# Nanobody design against a YokE-like PH domain

The nanobody covers a surface of the YokE-like PH domain-containing protein from *Staphylococcus kloosii* where helices meet β-strands. The patch mixes leucine, alanine and aromatic side chains with several lysines, an arginine and an aspartate.

Target sequence: MSYYKNDFNVLTTKLGENIEILFSSKGTFNCDGNDRNGSYFFSKTHLYFIRGKDNFAYRIPFKDILSIDRHKKTLSDYLLITYGKNKTAKIVIYNSETLEIINYLINIVNSVENQKSL

Starting nanobody: QVQLQESGGGLVQAGGSLRLSCAASGHTSSIVVIGWFRQAPGKEREFVGAINWSDGRTSYADSVKDRFTISRDNAKNTVYLEMNNLKPEDTAVYYCAALVFPGELSSYPEYYDYWGQGTQVTVSS

Structure prediction before any mutation:
Amino acid sequence: MSYYKNDFNVLTTKLGENIEILFSSKGTFNCDGNDRNGSYFFSKTHLYFIRGKDNFAYRIPFKDILSIDRHKKTLSDYLLITYGKNKTAKIVIYNSETLEIINYLINIVNSVENQKSL
Amino acid sequence: QVQLQESGGGLVQAGGSLRLSCAASGHTSSIVVIGWFRQAPGKEREFVGAINWSDGRTSYADSVKDRFTISRDNAKNTVYLEMNNLKPEDTAVYYCAALVFPGELSSYPEYYDYWGQGTQVTVSS
Repeated sequence: MSYYKNDFNVLTTKLGENIEILFSSKGTFNCDGNDRNGSYFFSKTHLYFIRGKDNFAYRIPFKDILSIDRHKKTLSDYLLITYGKNKTAKIVIYNSETLEIINYLINIVNSVENQKSL
Repeated sequence: QVQLQESGGGLVQAGGSLRLSCAASGHTSSIVVIGWFRQAPGKEREFVGAINWSDGRTSYADSVKDRFTISRDNAKNTVYLEMNNLKPEDTAVYYCAALVFPGELSSYPEYYDYWGQGTQVTVSS
């Protein structure tokens, strides 16, 4: 059974089946020093990462993101996201959608930066 | 999905005590944090306190921390807000709310995924 199908069921069990997901992809997520393979789901407001095999579910509200730094590597790029109070996450996205997802995240962070003068 | 239902509100004299309940149903294994909020007429929703569902850690607003206690009954999927030495300024509709993703205890209502309908607490002088 695909990681994506199981992981999506975890997301909808938590939030309901009506959640609108704009992008999804497989990848690696590290917010605590442990690299995990799993599934990303991106809504208009949140990044979600799910690895159902390990009962790991995590989200980052886009409004909490302070910076996104793209690091180019020989085999794959990764993003370093700073969010909340001194939290950092490393994100690797596996597939041809990588540039579209990166551009989406950069646009979201730029939009949030413009609104922080509240 | 998670459903929350508050109960235990009512009329109480100043200096008195009241215990509110927040009963959780549905996919309760998804719950990470239960928060309590209150809203007086004409005011914004105010954080009261929160409890981590699994380990019982609590956090409280400064205005209530010496008077209010949050606890959980693991057998009943129920969280309690015990309110002591009540004052007229504690009069409000009290809401419980659930977070279903890992995170720190949060004083901001927009972080919470599910909300109860509220229960009225009225403290008379």

Residues are numbered sequentially along each chain, not by an antibody scheme. The starting design meets the target mainly through CDR3, its third binding loop. Each round makes replacements in the incumbent, the best design so far, and is judged against it. All structures and interface effects here are computed rather than measured.

## Round 1: Phe101→Tyr

The binder's Phe101, in CDR3, lies between the target's helical Lys14 and Leu15 and its strand residues Tyr48, Ala57, Tyr58 and Arg59. With tyrosine here, the design is expected to be a much weaker binder. No reliable complex is predicted, perhaps because the added hydroxyl finds neither room nor a hydrogen-bond partner.

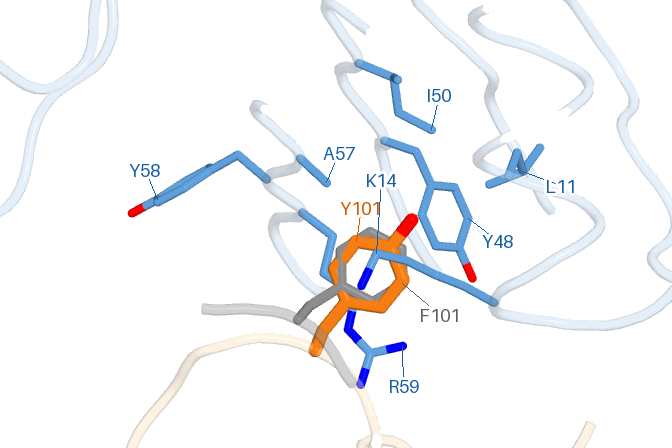
Phe101→Tyr, with the old side chain in gray, the new one in orange and target residues, including Lys14, Tyr48 and Ala57, in blue. Dashes in these pictures mark polar contacts in a single prediction; the text counts only contacts that most of the models share.

## Round 2: Asp113→Arg/Tyr114→Glu

At the end of CDR3, Asp113 forms a salt bridge with target Arg59 and rests against Leu15, while the binder's Tyr114 hydrogen-bonds to the backbone of target Lys14. The predicted effect is strongly negative, and the nanobody's placement becomes uncertain. Arginine would face a like charge, and glutamate cannot donate a hydrogen bond as tyrosine can, so either replacement could be responsible.

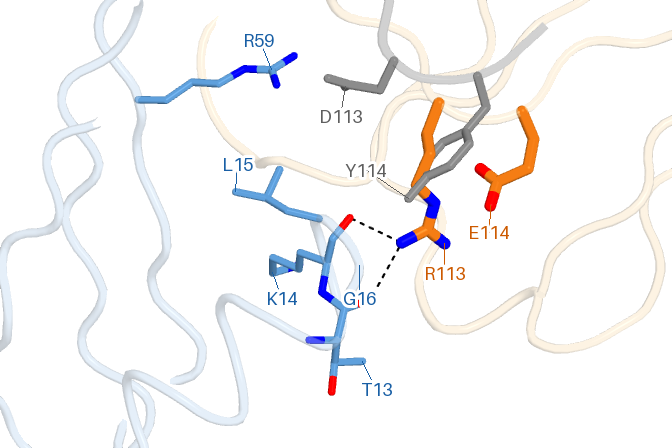
Asp113→Arg/Tyr114→Glu beside target Lys14, Leu15 and Arg59.

## Round 3: Glu110→Gly

Glu110 of CDR3 pairs with the target's helical Lys63. The glycine variant is expected to be a weaker binder. It has no dependable bound model, but the likely cost is the missing salt bridge, possibly along with a looser loop.

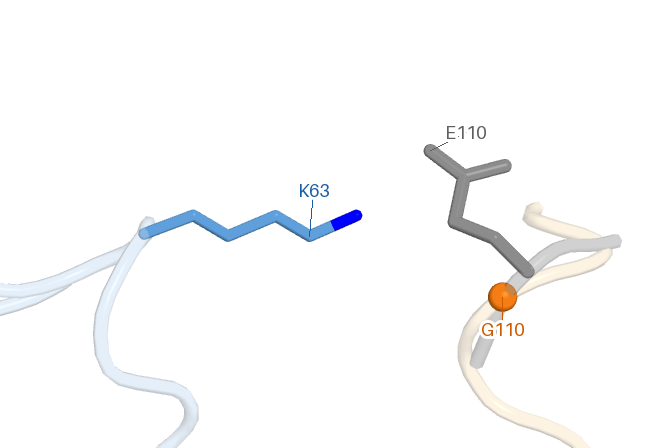
Glu110→Gly next to target Lys63.

## Round 4: Ser30→Thr/Phe101→Leu

Ser30, in CDR1, only grazes target Lys14, whereas the binder's Phe101 nestles between helix and strands. Together these replacements have a large negative predicted effect, with no clear binding arrangement. Leucine is hydrophobic but lacks the broad, flat ring, which may explain the loss, although a contribution from threonine cannot be excluded.

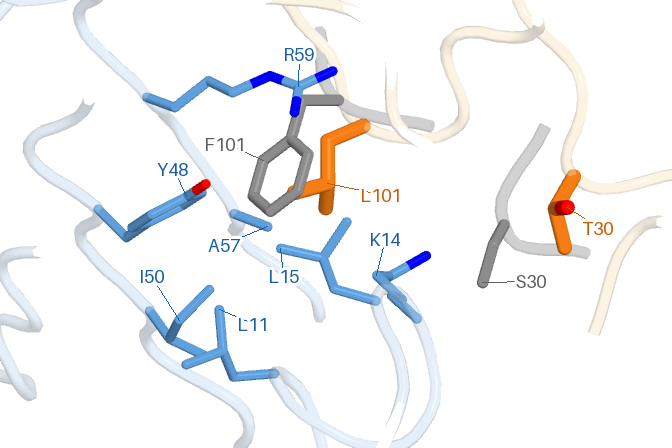
Ser30→Thr/Phe101→Leu with target Lys14, Leu15, Tyr48 and Arg59.

## Round 5: Ser30→Gly/Phe101→Met

The same binder positions change, one at the edge of target Lys14 and the other against Leu15, Tyr48 and their neighbours. A much weaker binder is expected, and its contacts cannot be assigned. Flexible methionine may fill the site less well than a rigid ring, but its effect is not separated from that of glycine.

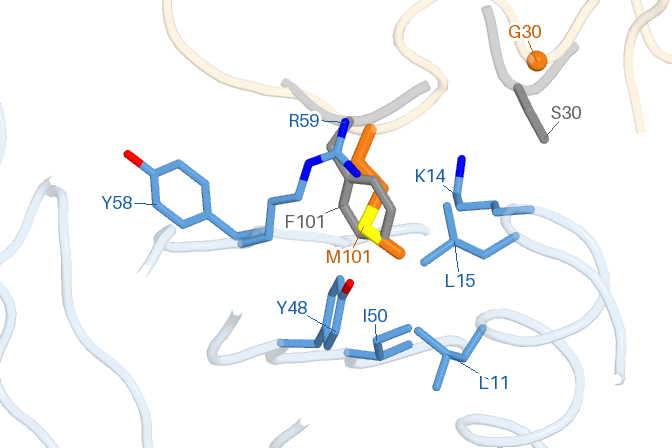
Ser30→Gly/Phe101→Met near target Lys14, Leu15, Tyr48 and Tyr58.

## Round 6: Phe101→Leu/Glu104→Asp

In CDR3, Phe101 spans the target's helix and strands, and Glu104 makes a salt bridge to target Lys87. The predicted effect is again strongly negative, leaving no trustworthy complex. Aspartate keeps the charge with less reach, which might compound the loss of the ring.

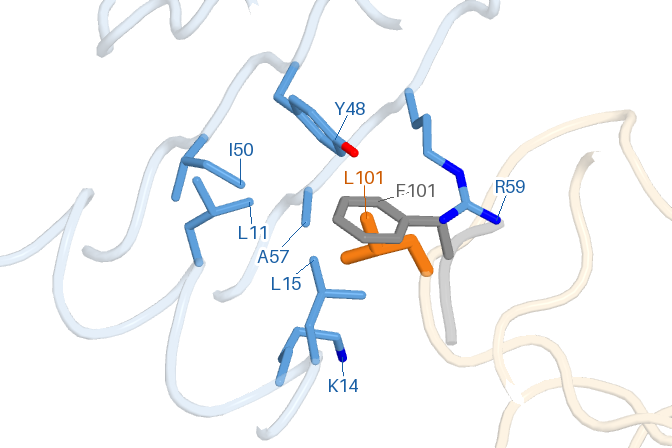
Phe101→Leu among target Leu11, Leu15, Tyr48 and Ala57.

## Round 7: Tyr114→Arg

The binder's Tyr114, which hydrogen-bonds to the backbone of target Lys14, now changes alone. The result is expected to be a weaker binder. Arginine merely brushes target Lys14 and Leu15, although the binder's Tyr111 gains contact with target Pro61. The lost hydrogen bond probably matters, and a positive charge is a poor match for this basic area.

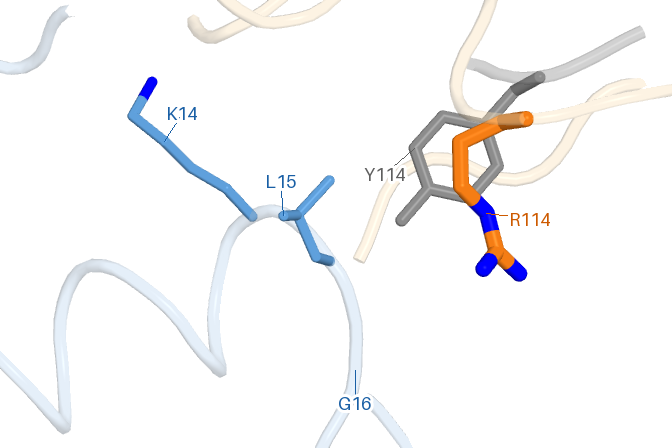
Tyr114→Arg alongside target Lys14, Leu15 and Gly16.

## Round 8: Val100→Tyr/Glu110→Tyr

Val100 of CDR3 leans on target Lys14 and bonds to it through its own backbone, while the binder's Glu110 pairs with target Lys63. Here the predicted effect is negative.

Tyr100 keeps valine's contacts. Tyr110 lies against target Lys63 without a salt bridge, and the binder's Tyr111 loses touch with that lysine. Elsewhere in CDR3, the Gly103 backbone bonds to target Lys87 and Glu104 pairs with target Arg59. Losing the charge at 110 may outweigh these gains, consistent with round 3, though neither tyrosine is tested alone.

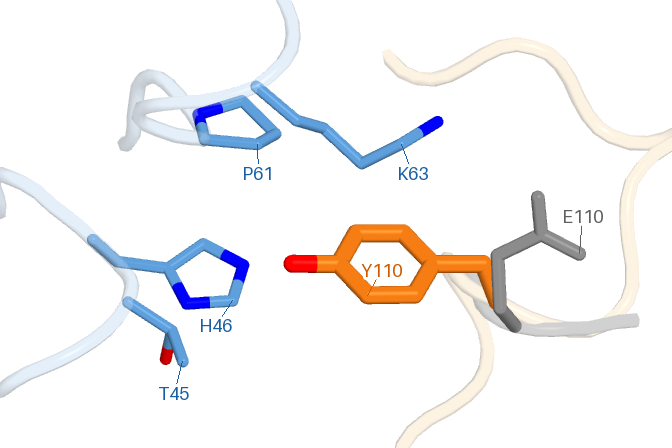
Glu110→Tyr with target His46, Pro61 and Lys63.

## Round 9: Val100→Tyr/Tyr111→Lys

Val100 contacts target Lys14. Tyr111, also in CDR3, lies against target Lys63 and Asp64, hydrogen-bonds to the latter, and uses its backbone to bond to target Arg59. This pair is expected to give a much weaker binder, and no convincing complex emerges. Since Tyr100 kept its contacts in round 8, repulsion of the new lysine by target Lys63 and Arg59 is a plausible but unproven cause.

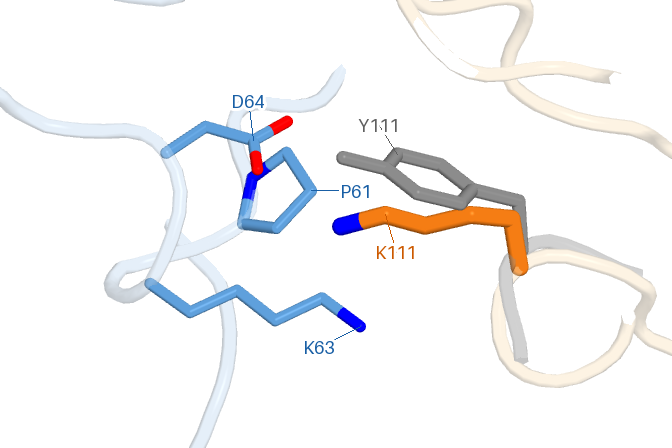
Tyr111→Lys laid onto the incumbent's pose, near target Pro61, Lys63 and Asp64.

## Round 10: Phe101→Val

The binder's Phe101 reaches from target Lys14 and Leu15 across to the strands. Substituting valine has a strongly negative predicted effect. The binding geometry is unresolved, but a short, branched side chain would probably leave much of this space empty.

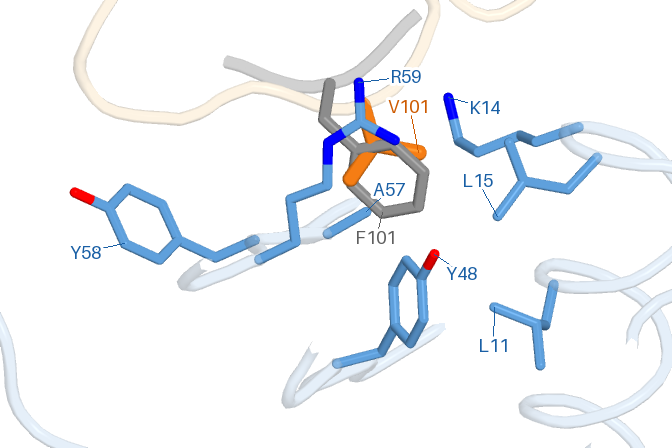
Phe101→Val amid target Leu15, Tyr48, Ala57 and Arg59.

## Round 11: Ser30→Arg/Tyr114→Phe

Both binder residues border target Lys14, Ser30 through a glancing contact and Tyr114 through a hydrogen bond to its backbone. The variant is expected to be a far weaker binder and cannot be placed with confidence. Phenylalanine lacks the bonding hydroxyl, and arginine would bring positive charge toward the lysine. Either or both may contribute.

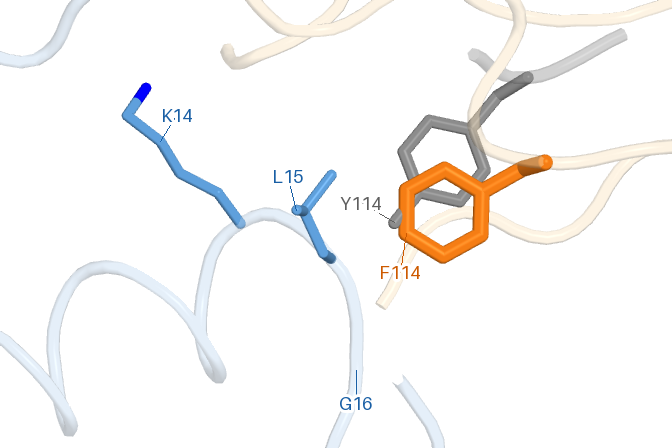
Tyr114→Phe beside target Lys14, Leu15 and Gly16.

## Round 12: Leu99→Asp/Pro102→Leu

Within CDR3, Leu99 scarcely reaches target Arg59, and Pro102 sits against target Ala57. The predicted effect is positive, and both replacements enter the incumbent.

Asp99 forms a salt bridge with target Arg59. Leu102 contacts target Phe56 and Ala57 and makes a backbone-to-backbone hydrogen bond with Ala57, plausibly because leucine has the amide hydrogen that proline lacks. The gain may come from either replacement or both.

Other contacts shift too. The binder's Phe101 reaches target Leu11, its Tyr108 meets target Asp64, and its Glu110 backbone bonds to target His46. Its Gln1 loses a backbone bond to target Thr13, and its Tyr111 leaves target Lys63.

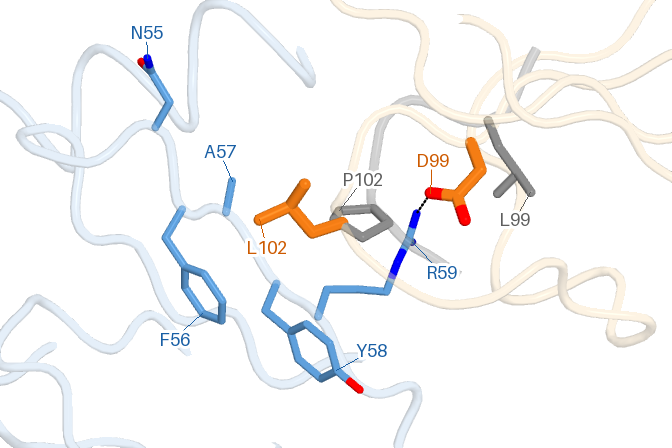
Leu99→Asp/Pro102→Leu along target Phe56, Ala57, Tyr58 and Arg59.

## Round 13: Phe101→His

In the new incumbent, Phe101 touches target Leu11 as well as its earlier partners. Histidine is expected to make a much weaker binder, with no well-defined complex. Its ring is smaller and more polar. Taken with the tyrosine result, this suggests that aromaticity alone is not enough for this site.

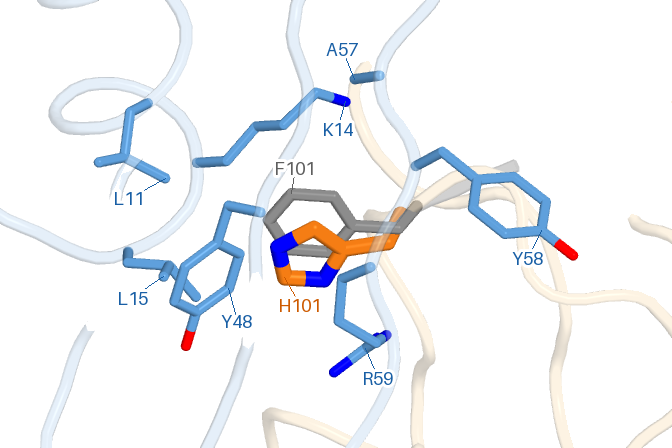
Phe101→His laid onto the incumbent's pose, among target Leu11, Leu15, Tyr48 and Tyr58.

## Round 14: Ser30→Asp/Val33→Ala

In CDR1, Ser30 lightly touches target Lys14, and Val33 has no consistent contact with the target. This design is expected to be a stronger binder and becomes the incumbent.

Asp30 forms a salt bridge with target Lys14, while the binder's Phe101 loses contact with target Leu11. The new charge pair is the likeliest explanation. Ala33 has no consistent target contact either, but an indirect effect on loop shape remains possible.

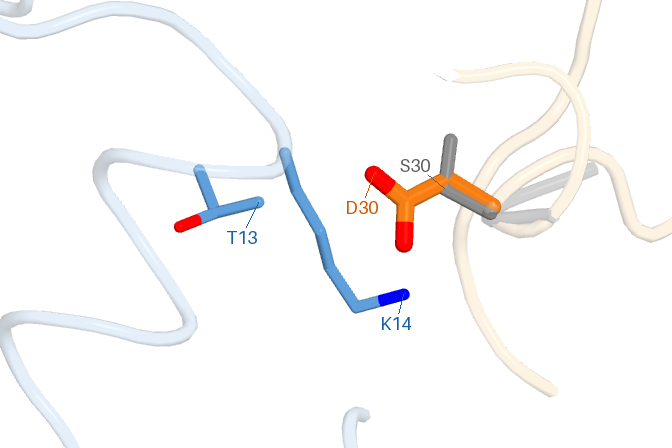
Ser30→Asp next to target Thr13 and Lys14.

## Round 15: Tyr111→Gly

The binder's Tyr111 now rests on target Arg59, Pro61 and Asp64, with a hydrogen bond to Asp64 and another from its backbone to Arg59. The predicted effect of removing the side chain is positive, so glycine is carried forward.

Gly111 retains only the backbone bond. The binder's Leu102 adds contact with target Tyr58 and a backbone-to-backbone bond with Arg59, and its Phe101 regains target Leu11. In exchange, binder Glu104 loses its salt bridge to target Lys87, and binder Glu110 and Asp113 part from target Pro61 and Leu15, respectively. Glycine's small size and flexibility may let CDR3 settle more closely along the strand.

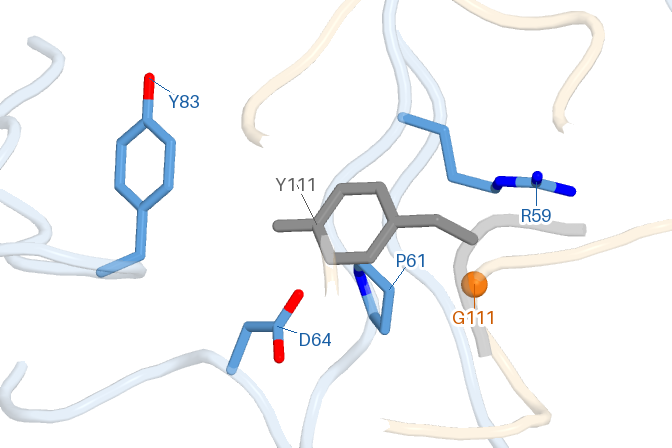
Tyr111→Gly with target Arg59, Pro61, Asp64 and Tyr83.

## The resulting design

The best design carries Ser30→Asp/Val33→Ala/Leu99→Asp/Pro102→Leu/Tyr111→Gly and is expected to be a much stronger binder than the starting nanobody.

Final sequence: QVQLQESGGGLVQAGGSLRLSCAASGHTSDIVAIGWFRQAPGKEREFVGAINWSDGRTSYADSVKDRFTISRDNAKNTVYLEMNNLKPEDTAVYYCAADVFLGELSSYPEGYDYWGQGTQVTVSS

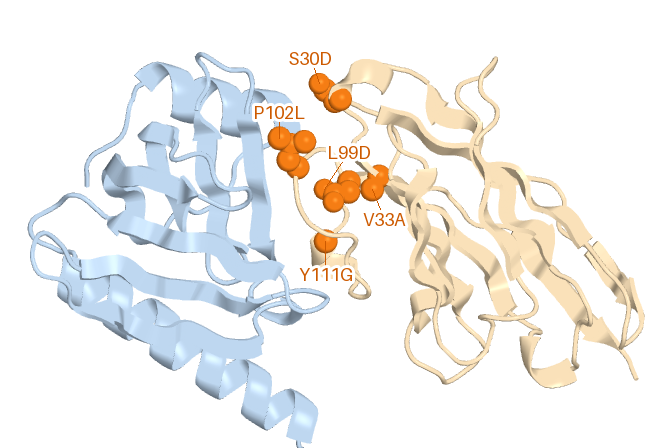
The whole final complex, with the target in pale blue, the binder in pale orange and side chains that differ from the start as orange spheres.

## What this target wants from a binder

The predictions favor phenylalanine at binder position 101, between the target's Leu11–Leu15 helical stretch and its strands. Every variant with a polar ring or an aliphatic side chain there is expected to bind much more weakly. Around this anchor, they favor a CDR3 that hydrogen-bonds through its backbone to target Ala57 and Arg59, with hydrophobic leucine at 102 and glycine at 111.

The preferred designs meet the target's positive charges with acidic side chains: binder Asp30 with target Lys14, Asp99 and Asp113 with target Arg59, and Glu110 with target Lys63. They also keep tyrosine at 114 to bond with the backbone of target Lys14 and Leu15.

The predictions argue against removing the acids at 110 and 113 or the hydroxyl at 114. They also disfavor positive side chains at 30, 111, 113 and 114, although of these only the arginine at 114 is tested alone.